# Minibinder mutations at the riboflavin kinase interface

The target is human riboflavin kinase.

Target sequence: MRHLPYFCRGQVVRGFGRGSKQLGIPTANFPEQVVDNLPADISTGIYYGWASVGSGDVHKMVVSIGWNPYYKNTKKSMETHIMHTFKEDFYGEILNVAIVGYLRPEKNFDSLESLISAIQGDIEEAKKRLELPEHLKIKEDNFFQVSKSKIMNGH

Starting binder sequence: MSEEEKKVKKELEKLANKIYKLRKEIKEGKGDIKKKYKELRKNIKKFVKILKENGYDDLVSIIEKSGSDEEEERLKTQGLLAYQLYVYVIKPQ

The two are predicted to dock like this:
């Protein structure tokens, strides 16, 4: 896609949700302002890429981009699942995200079982695609290296 | 668990069981179906409101993004998800 890779960062407003952590698919949310800055031509769907928290290591991730249920067709939503088990919640930390590819359209689920199965499949496909050389080089992008430096920590 | 948490969990249980029963009766064609959809909508709305008030916004997102644009099919899907989230996520906590 012409607008990928797409890079964004922001302070996490909700790390692992009370319910999604229990489901084994914890998600983190950006502030509304970060989501509002998504390019208009990034369609809704399931995407994959790289994420880090603060100055931490870079991990594989999937992100769901959808419509905000209260502002359909005018405001998007982002829910990020990082493929790493954090020992502690990271509310208030800076989330650094690089979206590098598209997996599939959003779909409506008719059961919890079908939702979990679809997410697990997305995770497995994302892990596979993120081993492609063109995506691995984004893991080492200066975007993530600058997040570890004193220059970025000053902002 | 605090008394307030027990009270919230018990109210969610009551709503989840009622949602399950209404959905089953609709599927079986039992009674006044139009009225049952109206009651189903009301109970899902209340369940979602309690979830929002109690730190389950991520589960609210799951329910609200689910189902078709056709209201009756959407309510059946959202009702099933609300019940399943109660049983598998909320109740065990």
């Amino acid at each position: 896609m012409r607008h990928l890779p797409y890079f964004c960062r922001g302070q996490v407003v909700r790390g692992f949700g009370r319910g999604s952590k229990q489901l084994g698919i914890p998600t983190a949310n950006f502030p509304e302002q970060v989501v509002d800055n998504l390019p208009a031509d990034i369609s809704t769907g399931i995407y994959y890429g790289w994420a880090s928290v603060g100055s931490g290591d870079v991990h594989k991730m999937v992100v769901s981009i959808g419509w905000n249920p209260y502002y359909k067709n005018t405001k998007k939503s982002m829910e990020t699942h990082i493929m790493h088990t954090f020992k502690e919640d990271f509310y208030g930390e800076i989330l650094n995200v690089a979206i590098v590819g598209y997996l599939r359209p959003e779909k409506n689920f008719d059961s919890l079982e079908s939702l979990i199965s679809a997410i697990q499949g997305d995770i497995e496909e994302a892990k596979k695609r993120l081993e492609l050389p063109e995506h691995l080089k984004i893991k080492e992008d200066n975007f993530f290296q600058v997040s570890k430096s004193k220059i970025m920590n000053g902002h | 668990m605090s008394e307030e948490e027990k009270k919230v969990k018990k109210e969610l249980e009551k709503l989840a069981n009622k949602i399950y029963k209404l959905r089953k009766e609709i599927k079986e064609g039992k009674g006044d179906i139009k009225k049952k959809y109206k009651e189903l909508r009301k109970n899902i709305k209340k369940f979602v409101k309690i979830l929002k008030e109690n730190g389950y916004d991520d589960l609210v997102s799951i329910i609200e993004k689910s189902g078709s644009d056709e209201e009756e099919e959407r309510l059946k899907t959202q009702g099933l998800l609300a019940y399943q989230l109660y049983v598998y996520v909320i109740k065990p906590q």

All structures and binding outcomes described here are computed predictions, not measurements.

## The target's Asp110 loop and Glu79 strand

The first variant is L80N, in binder helix 4, where Leu80 rests against target Ser111. Predicted binding after L80N is slightly better than that of the starting design, and the variant becomes the incumbent. Asn80 hydrogen-bonds to the backbone of target Asp110, so a small amide may suit this polar loop better than leucine does.

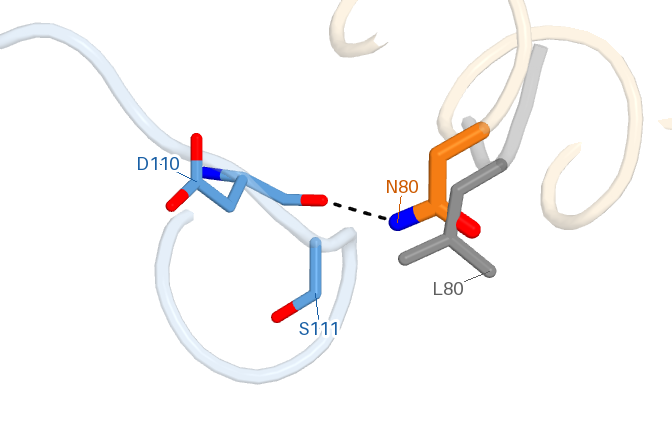
L80N beside target Asp110 and Ser111, with the old side chain in gray, the new one in orange and target residues in blue. In every panel, a dashed line is a polar contact in that particular model; the text follows the consensus of the predictions, so the two can differ.

E64K/K65R/N80L changes two residues in helix 3 and restores Leu80. In the incumbent, Glu64 touches target Pro69, Lys65 bonds to target Ser77 and Glu79, and Asn80 holds the target's Asp110 backbone. With these mutations, the binder is expected to bind less strongly. Lys64 forms a salt bridge with target Glu79, but Arg65 and Leu80 make only packing contacts, and the binder shifts, drawing its Asp58 away from target Gly17 and Gly19. Lost hydrogen bonds may account for the decline, though no single mutation can be blamed.

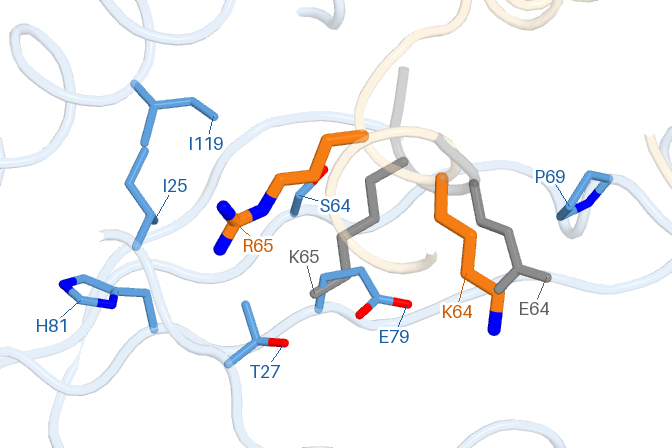
K65R and E64K, with the old binder overlaid on the new pose, among target Ile25, Thr27, Ser64, Pro69, Glu79, His81 and Ile119.

Near the start of helix 3, binder Asp58 hydrogen-bonds to target Gly19 and Ser20, Leu59 touches that same glycine, and Ser61 bonds to target Glu79. Consider D58T/L59Q/S61K, which is predicted to worsen binding greatly. The binder can no longer be placed reliably on the target. Losing an aspartate that accepts hydrogen bonds from a glycine-rich loop is a plausible cause, but either of the other mutations could contribute.

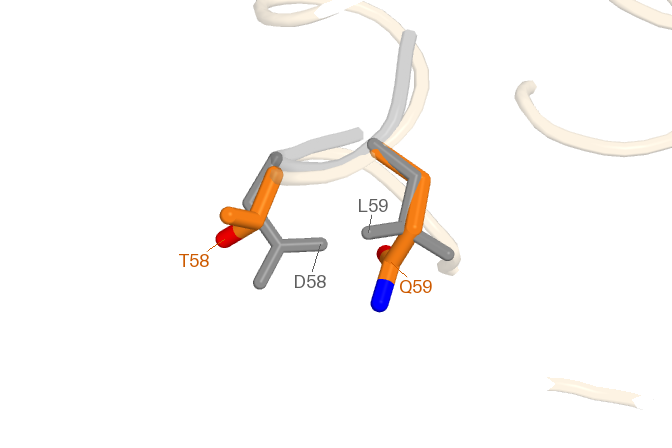
D58T and L59Q, with the old binder overlaid on the new pose and no target residue near enough to draw.

E73K/L81M alters helix 4, where Glu73 has no consistent partner and Leu81 lies against target Ser111 and Leu112. This variant's predicted affinity rises above the incumbent's, and both mutations are carried forward. Met81 meets the same two residues, while Lys73 makes no lasting contact. Flexible methionine may fit better than branched leucine, or the charge reversal may act at a distance; the contacts do not settle it.

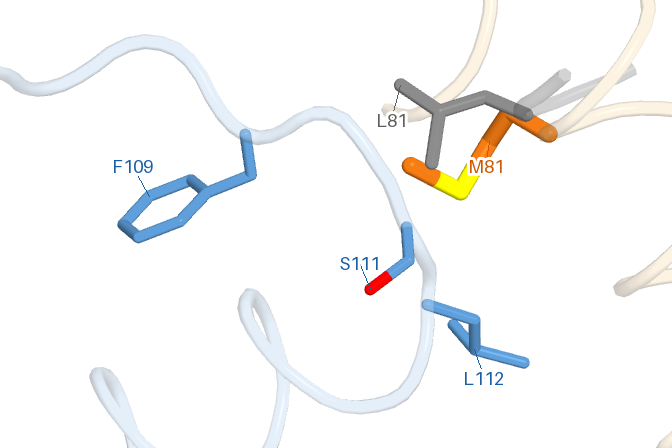
L81M beside target Phe109, Ser111 and Leu112.

## Around the target's Ser77 and Glu79

S61R/K65R/N80K replaces three polar contacts: Ser61 to target Glu79, Lys65 to target Ser77 and Glu79, and Asn80 to target Asp110. Modelled binding afterwards is on par with that of the incumbent, which stays. Both arginines form salt bridges with target Glu79, but Lys80 only grazes its loop, and salt bridges to target Arg14 and Arg18 disappear. The gains and losses may cancel.

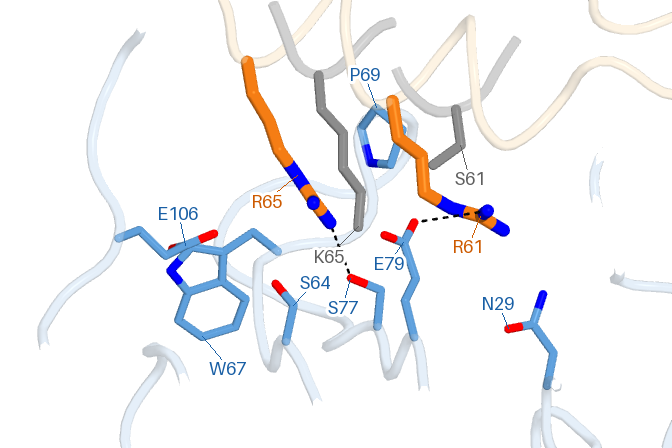
K65R and S61R among target Asn29, Ser64, Trp67, Pro69, Ser77, Glu79 and Glu106.

S66A removes a hydroxyl from the binder loop after helix 3, where Ser66 has no regular contact with the target. So mutated, the binder is expected to bind about as strongly, and the change is not kept. Ala66 merely brushes target Phe109, probably burying too little surface to matter.

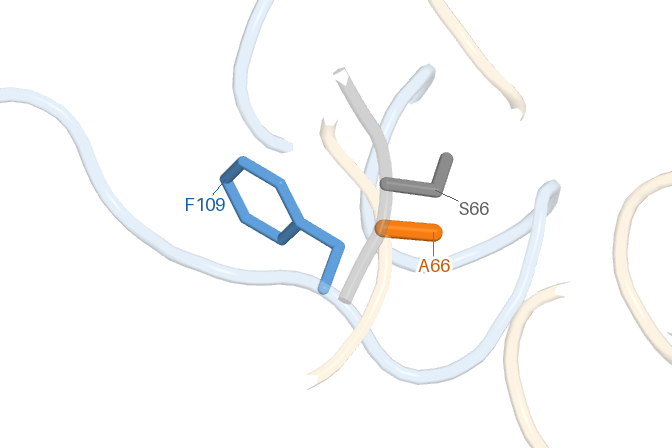
S66A beside target Phe109.

Binder Lys65 still makes a hydrogen bond to target Ser77 and a salt bridge to target Glu79. Consider K65R alone, which leaves predicted binding about where it is and is not adopted. Arg65 gives up both partners for a salt bridge with target Glu106, apparently an even trade.

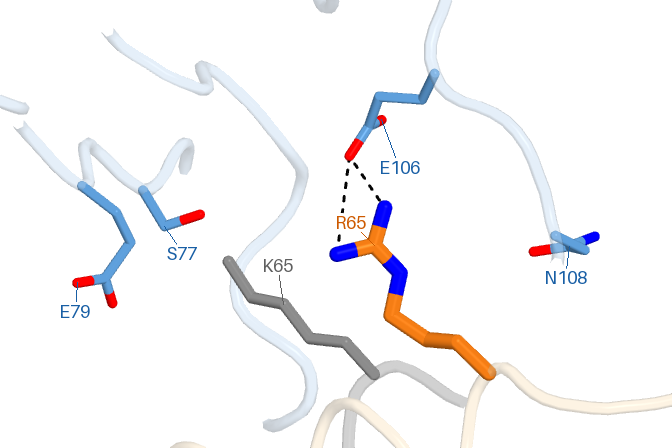
K65R among target Ser77, Glu79, Glu106 and Asn108.

E25D/K65R/Q84E combines that replacement of Lys65 with two others. Glu25 in helix 1 has no stable target contact, while Gln84 in helix 4 touches target Ser111 and Leu112 and bonds to the latter's backbone. The variant's computed affinity climbs above the incumbent's, and all three mutations are kept. Arg65 now reaches target Ser64 and Ser77 as well as Glu106, Glu84 retains the backbone bond, and Asp25 remains unengaged. Arginine's ability to serve several polar partners may help, as may a carboxylate's strength as a hydrogen-bond acceptor. Since K65R alone is neutral, the gain appears to need at least one of its companions.

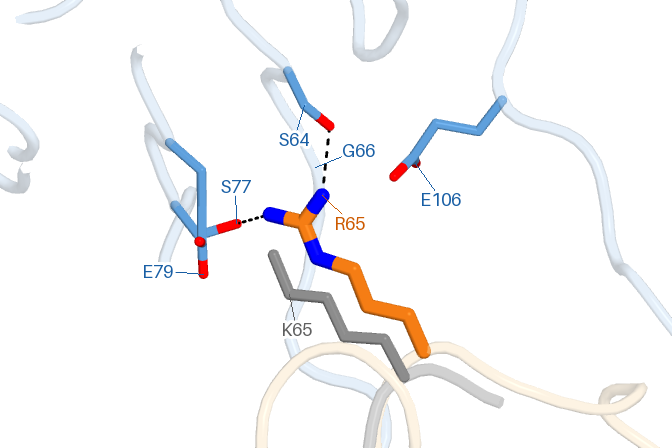
K65R among target Ser64, Gly66, Ser77, Glu79 and Glu106.

## The target loops at Arg18, Tyr70 and Asp110

G55E/E64F/M81W enlarges three binder residues. Gly55, in a loop, bonds backbone to backbone with target Arg18, Glu64 leans on target Tyr70, and Met81 sits against target Ser111 and Leu112. Predicted binding after these mutations is far worse than the incumbent's. No dependable binding arrangement emerges. Crowding by the aromatic rings and the loss of glycine's backbone freedom are both possible causes.

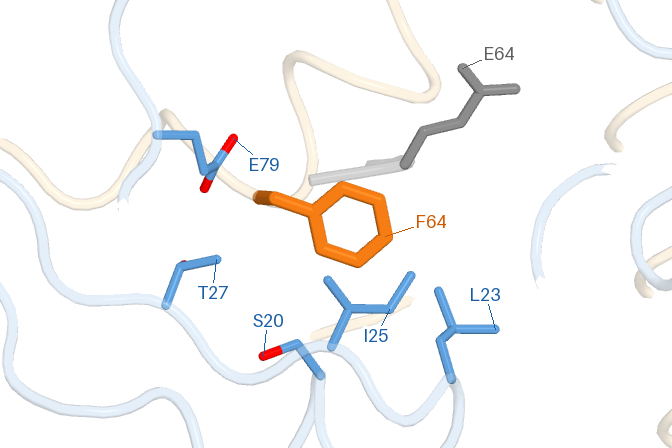
E64F, with the old binder overlaid on the new pose, near target Ser20, Leu23, Ile25, Thr27 and Glu79.

Y20I/T77A changes Tyr20 in helix 1, which has no persistent target contact, and Thr77 in helix 4, which skims target Phe109 and Asp110. If the binder carries this pair, it is expected to bind less strongly. Ala77 settles against target Asp110, while binder Glu64 loses target Tyr70 and Arg65 loses target Ser64. Ile20 has no partner either, so any effect from it may run through the binder's own fold. The contacts give no clear explanation.

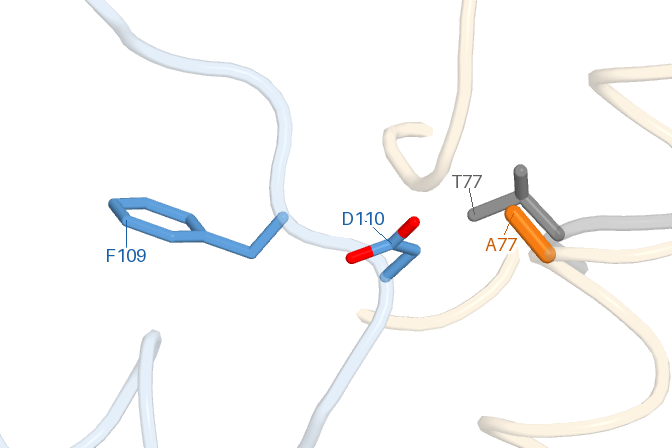
T77A beside target Phe109 and Asp110.

Binder Asn80 hydrogen-bonds to the backbone of target Asp110. Consider N80K on its own, which probably worsens predicted binding, although the result is uncertain. Lys80 makes a backbone bond there too, so that bond alone cannot explain a preference for asparagine. The longer, charged chain may disturb how the binder sits, since Ser61 loses its bond to target Glu79 and Arg65 its bond to target Ser64.

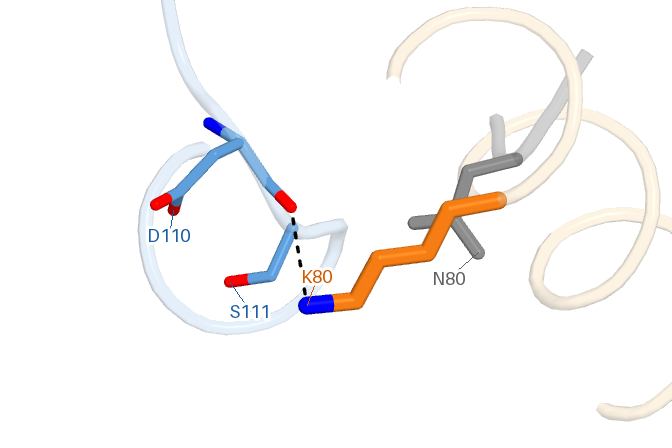
N80K beside target Asp110 and Ser111.

E5D/A82L shortens Glu5 in helix 1, which just reaches target Arg18, and enlarges Ala82 in helix 4, which has no regular target partner. The variant's predicted affinity sinks below the incumbent's. Neither new residue engages the target, yet binder Arg65 loses its links to target Ser64 and Glu106. The effect may be indirect, perhaps because leucine alters how the binder's helices pack.

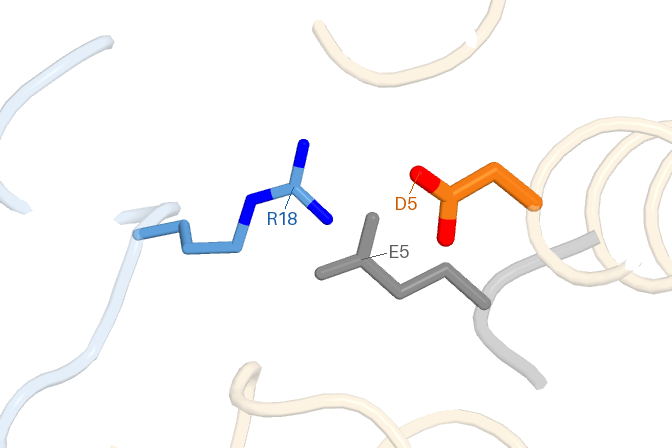
E5D near target Arg18.

## The patch at target Leu112

Tyr88, late in binder helix 4, makes only glancing contact with target Leu112. Consider Y88A, which leaves computed binding essentially unchanged and is not carried forward. Ala88 lightly touches target Leu23 and Leu112, and the ring appears to contribute little in this incumbent.

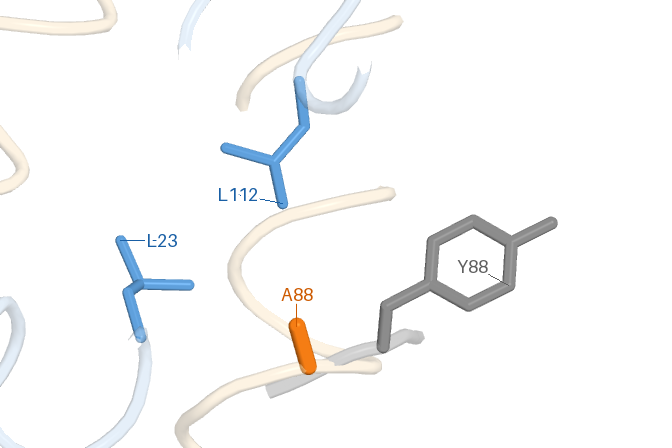
Y88A near target Leu23 and Leu112.

M81W, now alone, replaces the methionine lying against target Ser111 and Leu112. With this one mutation, the binder is predicted to bind far less strongly. It has no reliable placement on the target, which suggests that a site accommodating leucine or methionine lacks room for a rigid indole. This mutation could by itself account for the G55E/E64F/M81W result, though that does not show the other two to be harmless.

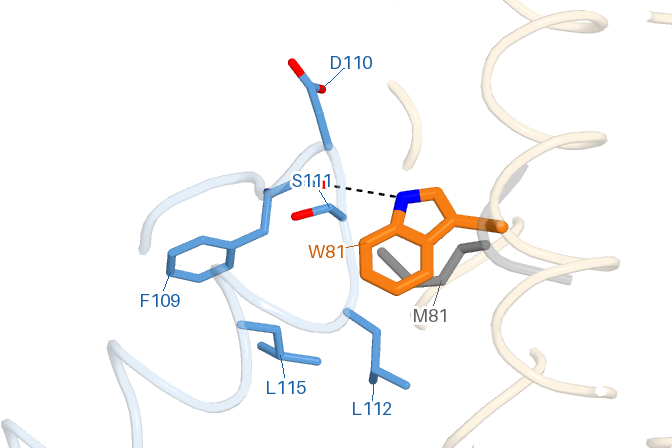
M81W among target Phe109, Asp110, Ser111, Leu112 and Leu115.

## Binder helix 3 against target Pro69 and Tyr70

R23Y/E64M/T77A spans three binder helices. Arg23 has no lasting target contact, Glu64 rests on target Tyr70, and Thr77 grazes target Phe109 and Asp110. Predicted binding after the change is level with that of the incumbent, which is retained. Met64 lies against target Pro69 and Ala77 against target Asp110, while Tyr23 finds no partner. These small packing changes seem to balance. Both T77A and the loss of Arg65's bond to target Ser64 recur here without a net penalty, which hints that Y20I matters in Y20I/T77A.

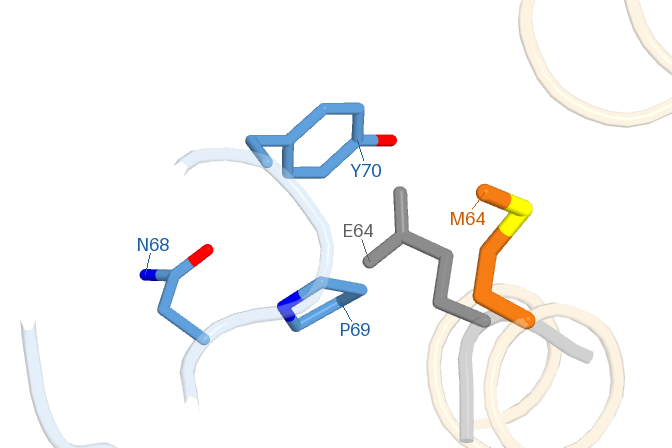
E64M beside target Asn68, Pro69 and Tyr70.

K52M/S61Y replaces Lys52 in helix 2, which has no stable target contact in the incumbent, and Ser61, which bonds to target Glu79. The variant's modelled affinity falls below the incumbent's. Met52 meets target Tyr70 and Tyr61 covers target Pro69 and Tyr70, but the Glu79 bond is gone and binder Glu64 loses its contact. The added hydrophobic packing apparently fails to repay what it displaces.

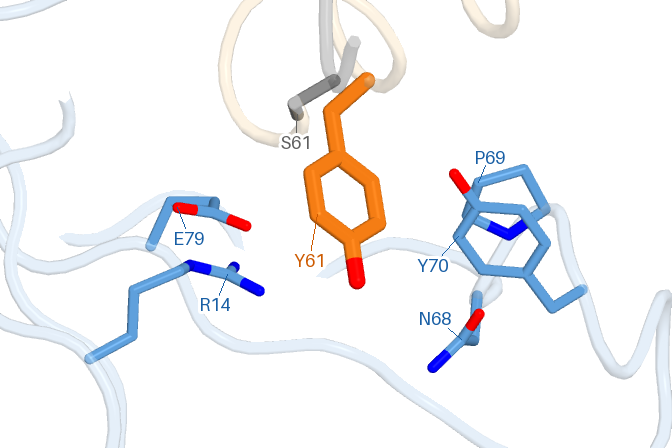
S61Y among target Arg14, Asn68, Pro69, Tyr70 and Glu79.

S61P/R65Y replaces the same serine along with Arg65, which links target Ser64, Ser77 and Glu106. Predicted binding after this pair is worse than the incumbent's. Pro61 hardly reaches target Glu79. Tyr65 lies against target Trp67 and Pro69 and keeps a bond to target Ser77, but cannot form the salt bridge. The lost polar contacts are a likely cause, and proline may also strain helix 3.

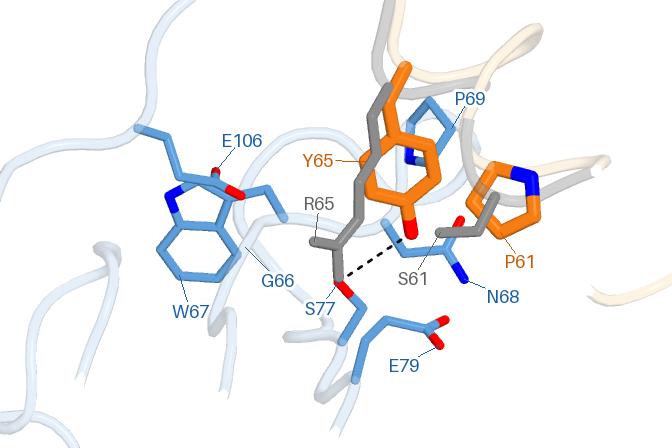
R65Y and S61P among target Gly66, Trp67, Asn68, Pro69, Ser77, Glu79 and Glu106.

## The whole interface

The best design is the incumbent established by E25D/K65R/Q84E. It carries E25D/K65R/E73K/L80N/L81M/Q84E and is predicted to bind far better than the starting binder, with moderate confidence in the modelled interface.

Final binder sequence: MSEEEKKVKKELEKLANKIYKLRKDIKEGKGDIKKKYKELRKNIKKFVKILKENGYDDLVSIIERSGSDEEEKRLKTQGNMAYELYVYVIKPQ

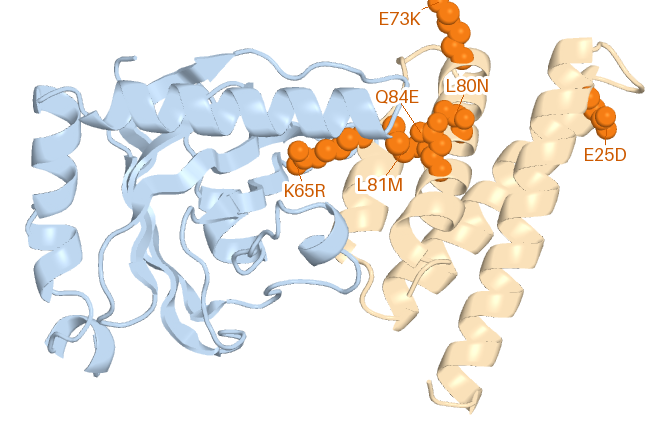
The final complex, with the target in pale blue, the binder in pale orange and side chains that differ from the start as orange spheres.

Along binder helix 3, the predictions favor polar side chains at three positions. Asp58 pairs with target Arg14 and Thr27, Ser61 bonds to target Glu79, and Arg65 joins target Ser64, Ser77 and Glu106, although arginine alone brings no gain over lysine. Position 61 seems to want a partner for target Glu79: a variant with arginine keeps that link and holds level, while those with tyrosine, proline or lysine fare worse, always alongside other mutations. Just before the helix, binder Asn54, Gly55 and Tyr56 hold target Arg18.

Along helix 4, the predictions favor a flexible, medium-sized hydrophobic residue at 81, flanked by Asn80 and Glu84, which bond to the target backbone at Asp110 and Leu112. Binder Leu59, Ile62, Leu85 and Val89 supply nonpolar contacts to target Leu23, Leu112 and Leu115, while positions 66 and 88 tolerate alanine.

The clearest thing to avoid is tryptophan at 81. The predictions also disfavor the combined D58T/L59Q/S61K change and trading the polar contacts at 61 and 65 for aromatic packing. Residues with little or no target contact deserve care too, since changing them can still lower predicted affinity.